Scientist: An arginine juts from a helix of our target, ribonuclease P protein component 4 from Halobacterium salinarum, and shares the binding site with a strand bearing three more. The binder is an antibody Fv, numbered sequentially along each chain.

The target sequence is: MASIAAERIDRLHTLARAAARTGDDDRAREYVRLARRLAERNRLTLPPAFRRFTCDDCDAVLVPGRNARVRTRSGHVVVTCDCGTHARYPYTG

The starting design is: VH: QITLKESGPTLVKPTQTLTLTCTVSGFSLTDYSVHWIRQPPGKALEWLGVITESGIIYYNAAFMSRLTITKDNSKNQVVLTMNNMDPVDTATYYCARDSGGLTYIDYWGQGTLVTVSS VL: DIQMTQSPSSLSASVGDRVTITCKASQDIDTSLAWYQQKPGKAPKLLIYDAKKRYTGVPDRFSGSGYGTDFTFTISSLQPEDIATYFCQQYDEIPFTFGQGTKLEIK

Computed backbone of the complex, before any changes:
Amino acid sequence: MASIAAERIDRLHTLARAAARTGDDDRAREYVRLARRLAERNRLTLPPAFRRFTCDDCDAVLVPGRNARVRTRSGHVVVTCDCGTHARYPYTG
Amino acid sequence: QITLKESGPTLVKPTQTLTLTCTVSGFSLTDYSVHWIRQPPGKALEWLGVITESGIIYYNAAFMSRLTITKDNSKNQVVLTMNNMDPVDTATYYCARDSGGLTYIDYWGQGTLVTVSS
Amino acid sequence: DIQMTQSPSSLSASVGDRVTITCKASQDIDTSLAWYQQKPGKAPKLLIYDAKKRYTGVPDRFSGSGYGTDFTFTISSLQPEDIATYFCQQYDEIPFTFGQGTKLEIK
């Protein structure tokens, strides 16, 4: 059960990154939205890499140095989307 | 004794895919992040990306479209794959250990020169 | 991207001289700066981190200072084995970026 939905979420994440890599940002957002709806429907937690590299507010795939700034601090990473949303992550070693 | 060693082809043709393997010793990939950095002849170093101990990957956006970093913790290997190589990609490629906290480099591999030419 | 500009690009000095190299960052990087030594055909070696902290085993003649945008690396008394290229690196923001290097030669 969870393995099928989780596998689908991983595929959508891969498709989203691929679309972002080629500059198809609308399609990348579509894949992000689909993955989020699938996770919500199946009561799954999105993977850490998905959450860190997608914007909670605008659903963009975050590409550091292009549409997001990533600043590093001892023990922390601060990610800022071009839309203005900030997220902080502990550097897990 | 902490070491990193890059291995792979030293000559590739334009449009081919480069695969480099970094084999580490003296530390665990579950404890330290590893960077890939290259140095074109006579030019400044270019940071390509990093894979963290937890498997999070940060890429330099300038290379992200053709760059993949993976690792295998049990084999002590970090792998760089770069598609669609061009003569301007000729450089010495280094893998390097992050000191902790995604900051500066405390140990560098010896480097491997990759030449891209017809 | 944060640009790191080093000066001078090369310099020649005598054994025993005080040598100073500067790095300027295109934006405030606080103290997130490292200095490396690279000898011909060799991998870089870390000398200074956090702008002014000497890495373990690095001789006392090597020092660093600065914060914000202006950083200085100093060799207090140049030794023959110090022939190398020296460069800075910022690690405040991804992508990490490097100065173009300063080639140091002995007269």
């Amino acid at each position: 059960m969870a393995s099928i939905a989780a596998e689908r979420i991983d595929r959508l994440h891969t498709l989203a990154r691929a679309a972002a890599r080629t500059g198809d940002d609308d399609r990348a957002r579509e894949y992000v939205r689909l993955a989020r709806r699938l996770a919500e429907r199946n009561r799954l937690t999105l993977p850490p890499a998905f959450r860190r590299f997608t914007c909670d507010d605008c659903d963009a795939v975050l590409v550091p140095g292009r549409n997001a700034r990533v600043r590093t601090r001892s023990g922390h990473v601060v990610v800022t989307c071009d839309c203005g949303t900030h997220a902080r992550y502990p550097y897990t070693g | 004794q902490i070491t990193l060693k890059e291995s792979g082809p030293t000559l590739v043709k334009p449009t081919q895919t480069l695969t480099l393997t970094c084999t580490v010793s003296g530390f665990s990939l579950t404890d330290y992040s590893v960077h890939w950095i290259r140095q074109p002849p006579g030019k400044a170093l270019e940071w390509l990306g990093v894979i963290t101990e937890s498997g999070i990957i940060y890429y330099n956006a300038a290379f992200m479209s053709r760059l993949t970093i993976t690792k295998d913790n049990s084999k002590n290997q970090v792998v760089l794959t770069m598609n669609n190589m061009d003569p301007v990609d000729t450089a010495t490629y280094y893998c390097a250990r992050d000191s902790g906290g995604l900051t500066y480099i405390d140990y560098w591999g010896q480097g491997t020169l990759v030449t891209v030419s017809s | 991207d944060i640009q790191m500009t080093q000066s001078p690009s090369s310099l020649s000095a005598s054994v025993g001289d005080r040598v100073t190299i500067t790095c300027k960052a295109s934006q405030d990087i606080d103290t997130s700066l490292a200095w490396y030594q690279q000898k011909p055909g060799k991998a870089p070696k870390l000398l200074i981190y956090d702008a002014k902290k000497r890495y373990t085993g690095v001789p006392d003649r090597f020092s660093g200072s600065g914060y914000g945008t202006d950083f200085t690396f100093t060799i207090s008394s140049l030794q023959p084995e110090d022939i190398a290229t020296y460069f800075c690196q910022q690690y405040d923001e991804i992508p990490f970026t490097f100065g173009q290097g300063t080639k140091l030669e002995i007269k």

Colleague: All structures and binding effects here are computed predictions, so experiments could show something different.

Scientist: Light E93 forms a salt bridge with target R69 and rests against R71. Should I worry that light E93V might wreck binding?

Colleague: No, predicted binding is about the same, and the parent sequence stays. Valine lies against target R69, while light D30 gains a salt bridge to target R73. These contacts may offset the lost charge pair.

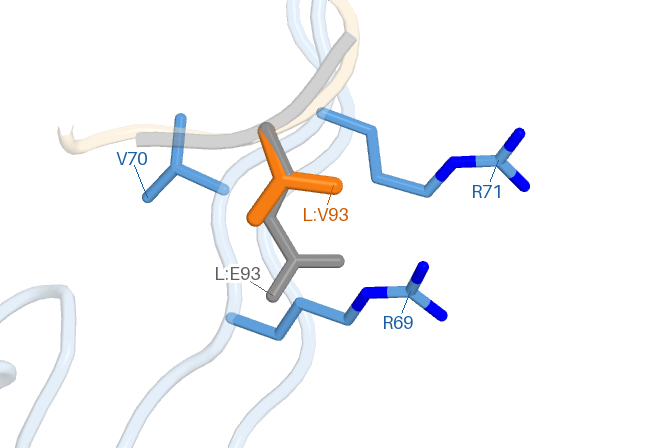
Light E93V beside target R69, V70 and R71, with the old side chain gray, the new one orange and target residues blue. These views use one predicted model apiece and draw its polar contacts as dashes; the text follows the consensus of the predictions, so the two can differ.

Scientist: Heavy Y58 hydrogen-bonds to target R52 and nestles among R52, F53, V70 and V77, while heavy G101 grazes target Y91. Does heavy Y58F+G101S raise binding?

Colleague: It doesn't; it lowers predicted binding and is dropped. No reliable pose emerges. The missing tyrosine hydroxyl is a plausible cause, but this design cannot separate the two mutations.

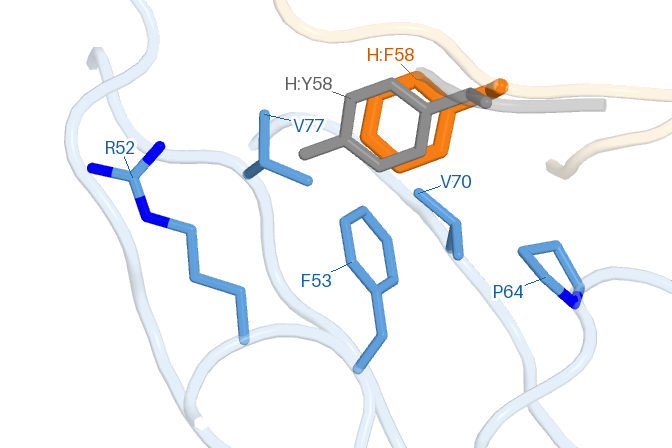
Heavy Y58F with target R52, F53, P64, V70 and V77.

Scientist: Light D92 has a salt bridge to target R71 and pairs backbones with T72. Light I94 leans on target V70 and pairs backbones with it. Is light D92E+I94W bad news?

Colleague: Yes, modelled binding suffers greatly, and the parent sequence stands. The pose becomes uncertain. Backbone pairing needs a close fit, which either larger side chain might disturb.

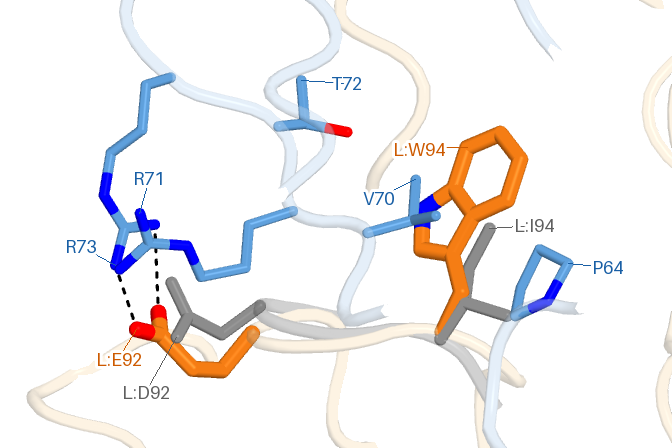
Light D92E+I94W with target V70, R71, T72 and R73.

Scientist: Heavy Y59 only brushes target P64. Would you classify heavy Y59M as affinity-enhancing, affinity-reducing or neutral?

Colleague: Neutral in the predictions, and it is not kept. Methionine also just brushes target P64. Contacts come and go elsewhere, but this side chain probably contributes little in the current pose.

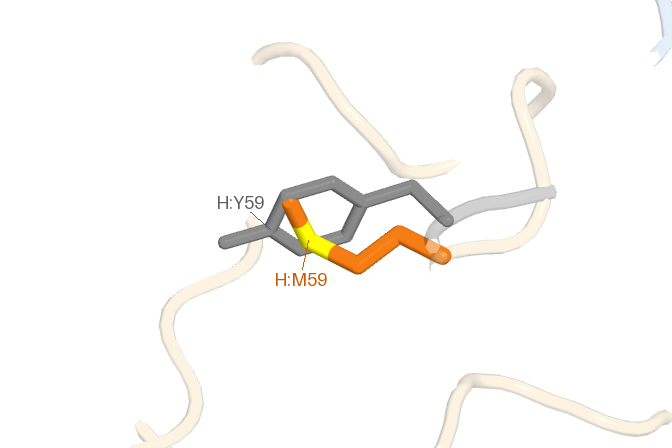
Heavy Y59M, with no target residue close enough to draw.

Scientist: Heavy G101 has only that faint contact with target Y91. Any binding penalty from heavy G101L?

Colleague: None is predicted, and no bonus either, so glycine stays. The antibody takes a different pose, with leucine against target L12 and L15. That says little about whether leucine suits the original arrangement.

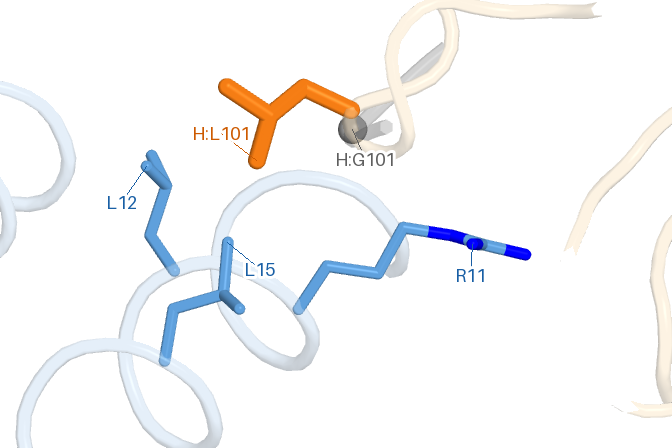
Heavy G101L near target R11, L12 and L15, with the old binder laid onto the new pose.

Scientist: Next to that glycine, heavy L102 rests on target Y91. Could heavy G101V+L102I give a tighter hold?

Colleague: No, a looser hold is expected, and neither mutation is kept. Valine touches target G75 and Y91, and isoleucine touches target T72 and Y91, but contacts with target A49 and R21 disappear. Two adjacent beta-branched residues may constrain CDR-H3, although the contacts alone don't explain the decline.

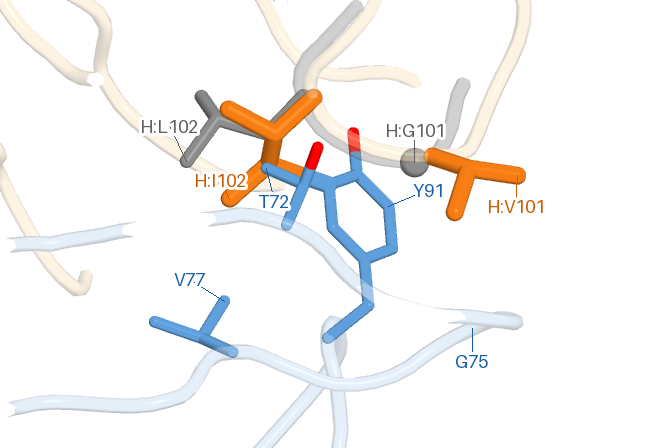
Heavy G101V+L102I with target T72, G75, V77 and Y91.

Scientist: Back to heavy Y58, with its hydrogen bond to target R52 and its ring against F53. Should I worry about heavy Y58F alone?

Colleague: Yes, binding is predicted to worsen, so tyrosine stays. The complex has no dependable pose. Phenylalanine keeps the ring and removes only the hydroxyl, suggesting that this polar group helps position the antibody.

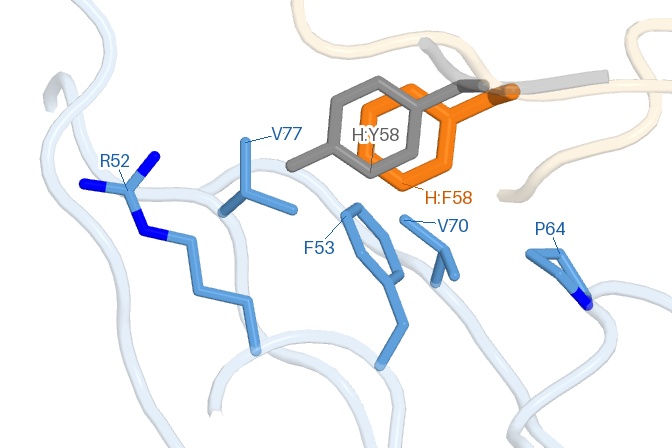
Heavy Y58F alone, among target R52, F53, V70 and V77.

Scientist: Heavy I56 lies against target A49, R52 and F53. Tell me whether heavy I56D raises binding.

Colleague: It doesn't; computed binding falls slightly, and the parent sequence is unchanged. Aspartate makes a salt bridge with target R52 and still touches F53, but loses A49. Heavy Y58 also loses its hydrogen bond to target R52. The new charge pair may not repay that disruption and the smaller nonpolar surface.

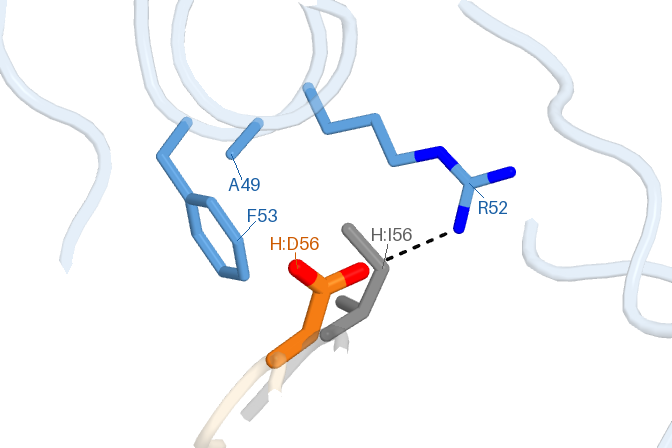
Heavy I56D with target A49, R52 and F53.

Scientist: Heavy S33 makes no consistent target contact, while heavy Y58 engages target R52 and its hydrophobic neighbors. Frankly, is heavy S33Y+Y58F bad news?

Colleague: Yes, predicted binding suffers, and the pair is discarded. The pose is again unresolved. A tyrosine added in CDR-H1 apparently cannot make up for the hydroxyl lost from heavy Y58.

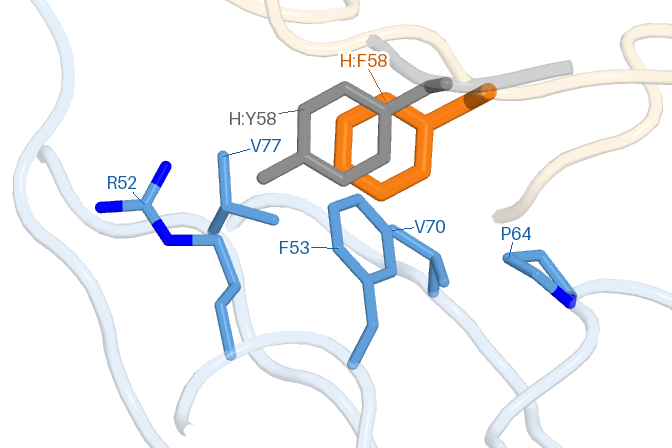
The heavy Y58F mutation beside target R52, F53, V70 and V77.

Scientist: Light E93 still pairs with target R69 and touches R71. How would you classify light E93D: enhancing, reducing or neutral?

Colleague: Strongly affinity-reducing in the predictions, so glutamate stays. No pose can be trusted. Since valine is tolerated, losing the salt bridge is not a sufficient explanation. Aspartate holds its charge nearer the backbone, which might upset the pairing of neighboring light residues with the target strand.

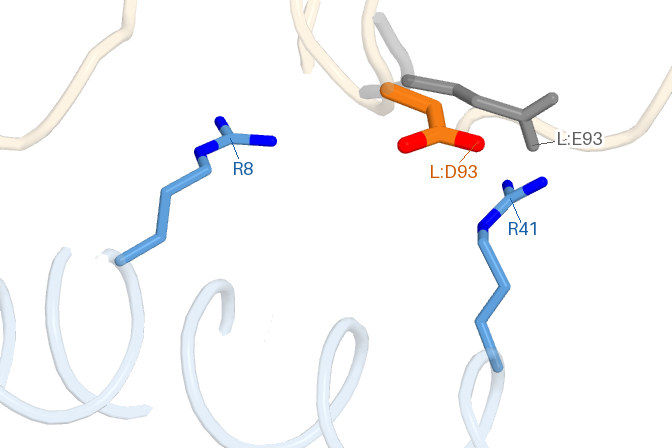
Light E93D near target R8 and R41, with the old binder laid onto the new pose.

Scientist: Light D92 has its salt bridge to target R71 and its backbone bond to T72. Is there a penalty from light D92N?

Colleague: None; it's a predicted bonus, and this becomes the parent sequence. Asparagine keeps the backbone bond and trades the salt bridge for a hydrogen bond to target R73. Elsewhere, the backbones of heavy M64 and L67 gain hydrogen bonds to target R21. The benefit may come from how the whole antibody settles, with a similarly sized residue preserving the local fit.

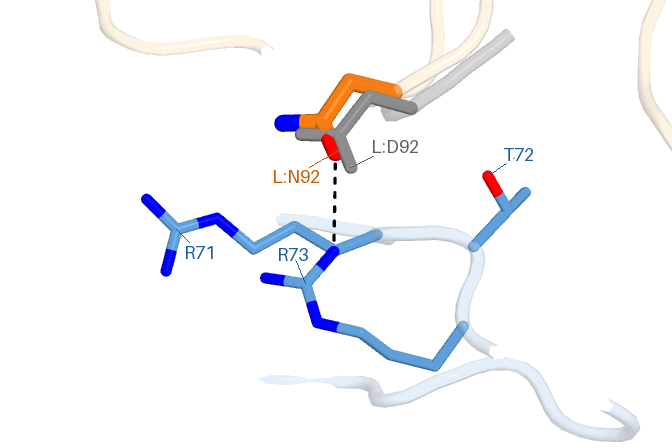
Light D92N with target R71, T72 and R73.

Scientist: In this parent sequence, heavy I56 rests only on target F53, and heavy T103 has no lasting target contact. Could heavy I56Y+T103K tighten the hold?

Colleague: Yes, the modelled hold is tighter, and both mutations carry forward. Tyrosine spreads across target A49, R52 and F53, while lysine finds no steady partner. Broader coverage of the helix is the likelier reason, although neither mutation is assessed alone.

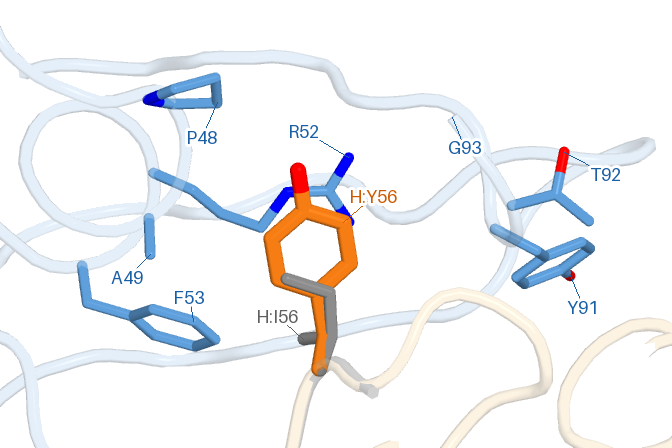
Heavy I56Y with target A49, R52, F53 and nearby Y91, T92 and G93.

Scientist: Light Q27 now hydrogen-bonds to target R69. Need I worry that light Q27E will spoil binding?

Colleague: No, it is expected to enhance it slightly, and it joins the parent sequence. The hydrogen bond becomes a salt bridge, and light E93 gains one with target R71. Glutamate has about the reach of glutamine, so it probably adds attraction without demanding a new fit.

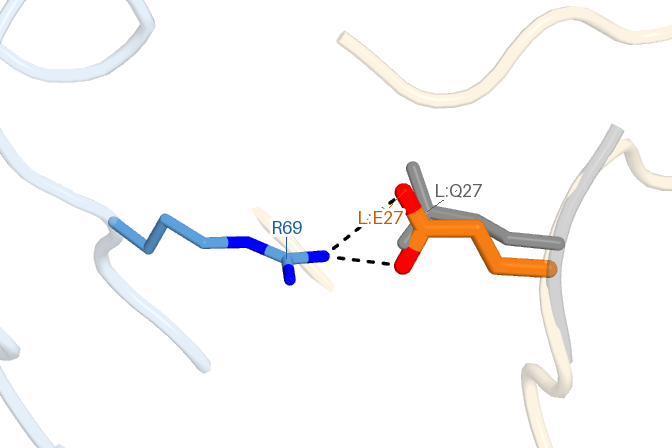
Light Q27E with target R69.

Scientist: Heavy E53 touches target T92, while light N92 bonds to target T72 and R73. Does heavy E53D + light N92D raise binding?

Colleague: It doesn't; predicted binding is flat, and the parent sequence stays. Heavy D53 still touches target T92. Light D92 keeps the backbone bond and forms salt bridges with target R71 and R73. The mutations may offset each other, or asparagine's earlier advantage may depend on its surroundings.

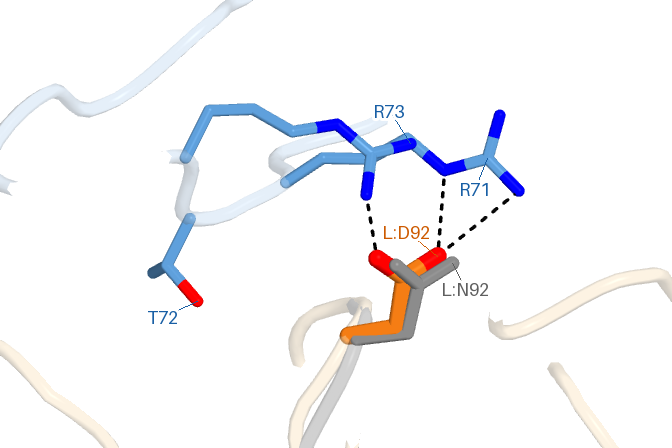
Light N92D with target R71, T72 and R73.

Scientist: Which design comes out best overall?

Colleague: The one with heavy I56Y+T103K and light Q27E+D92N. It is predicted to bind far better than the start, with a confidently modelled interface.

Its sequence is: VH: QITLKESGPTLVKPTQTLTLTCTVSGFSLTDYSVHWIRQPPGKALEWLGVITESGYIYYNAAFMSRLTITKDNSKNQVVLTMNNMDPVDTATYYCARDSGGLKYIDYWGQGTLVTVSS VL: DIQMTQSPSSLSASVGDRVTITCKASEDIDTSLAWYQQKPGKAPKLLIYDAKKRYTGVPDRFSGSGYGTDFTFTISSLQPEDIATYFCQQYNEIPFTFGQGTKLEIK

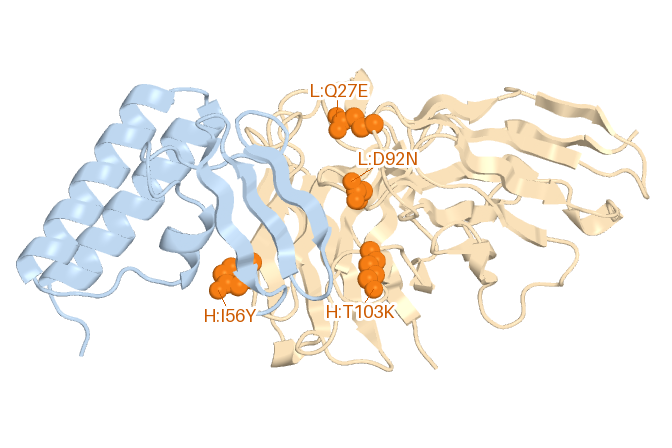
The final complex, with the target pale blue, the binder pale orange and side chains that differ from the start as orange spheres.

Scientist: So what does this target want from a binder?

Colleague: At the target helix, the predictions favor two tyrosines: heavy Y58, offering its hydroxyl to target R52, and heavy Y56, covering target A49, R52 and F53, though its gain comes alongside heavy K103. Heavy G101 and L102 meet target Y91, and the heavy framework backbone holds target R21.

Along the target strand, they favor backbone pairing from light N92 and I94 to target T72 and V70, with light E27 and E93 reaching the arginines, although valine also serves at light 93. They disfavor heavy Y58F, light E93D and, mildly, heavy I56D, as well as the pairs light D92E+I94W and heavy G101V+L102I. Even on this arginine-rich surface, negative charge seems to help only where it preserves the packing and hydrogen bonds around it.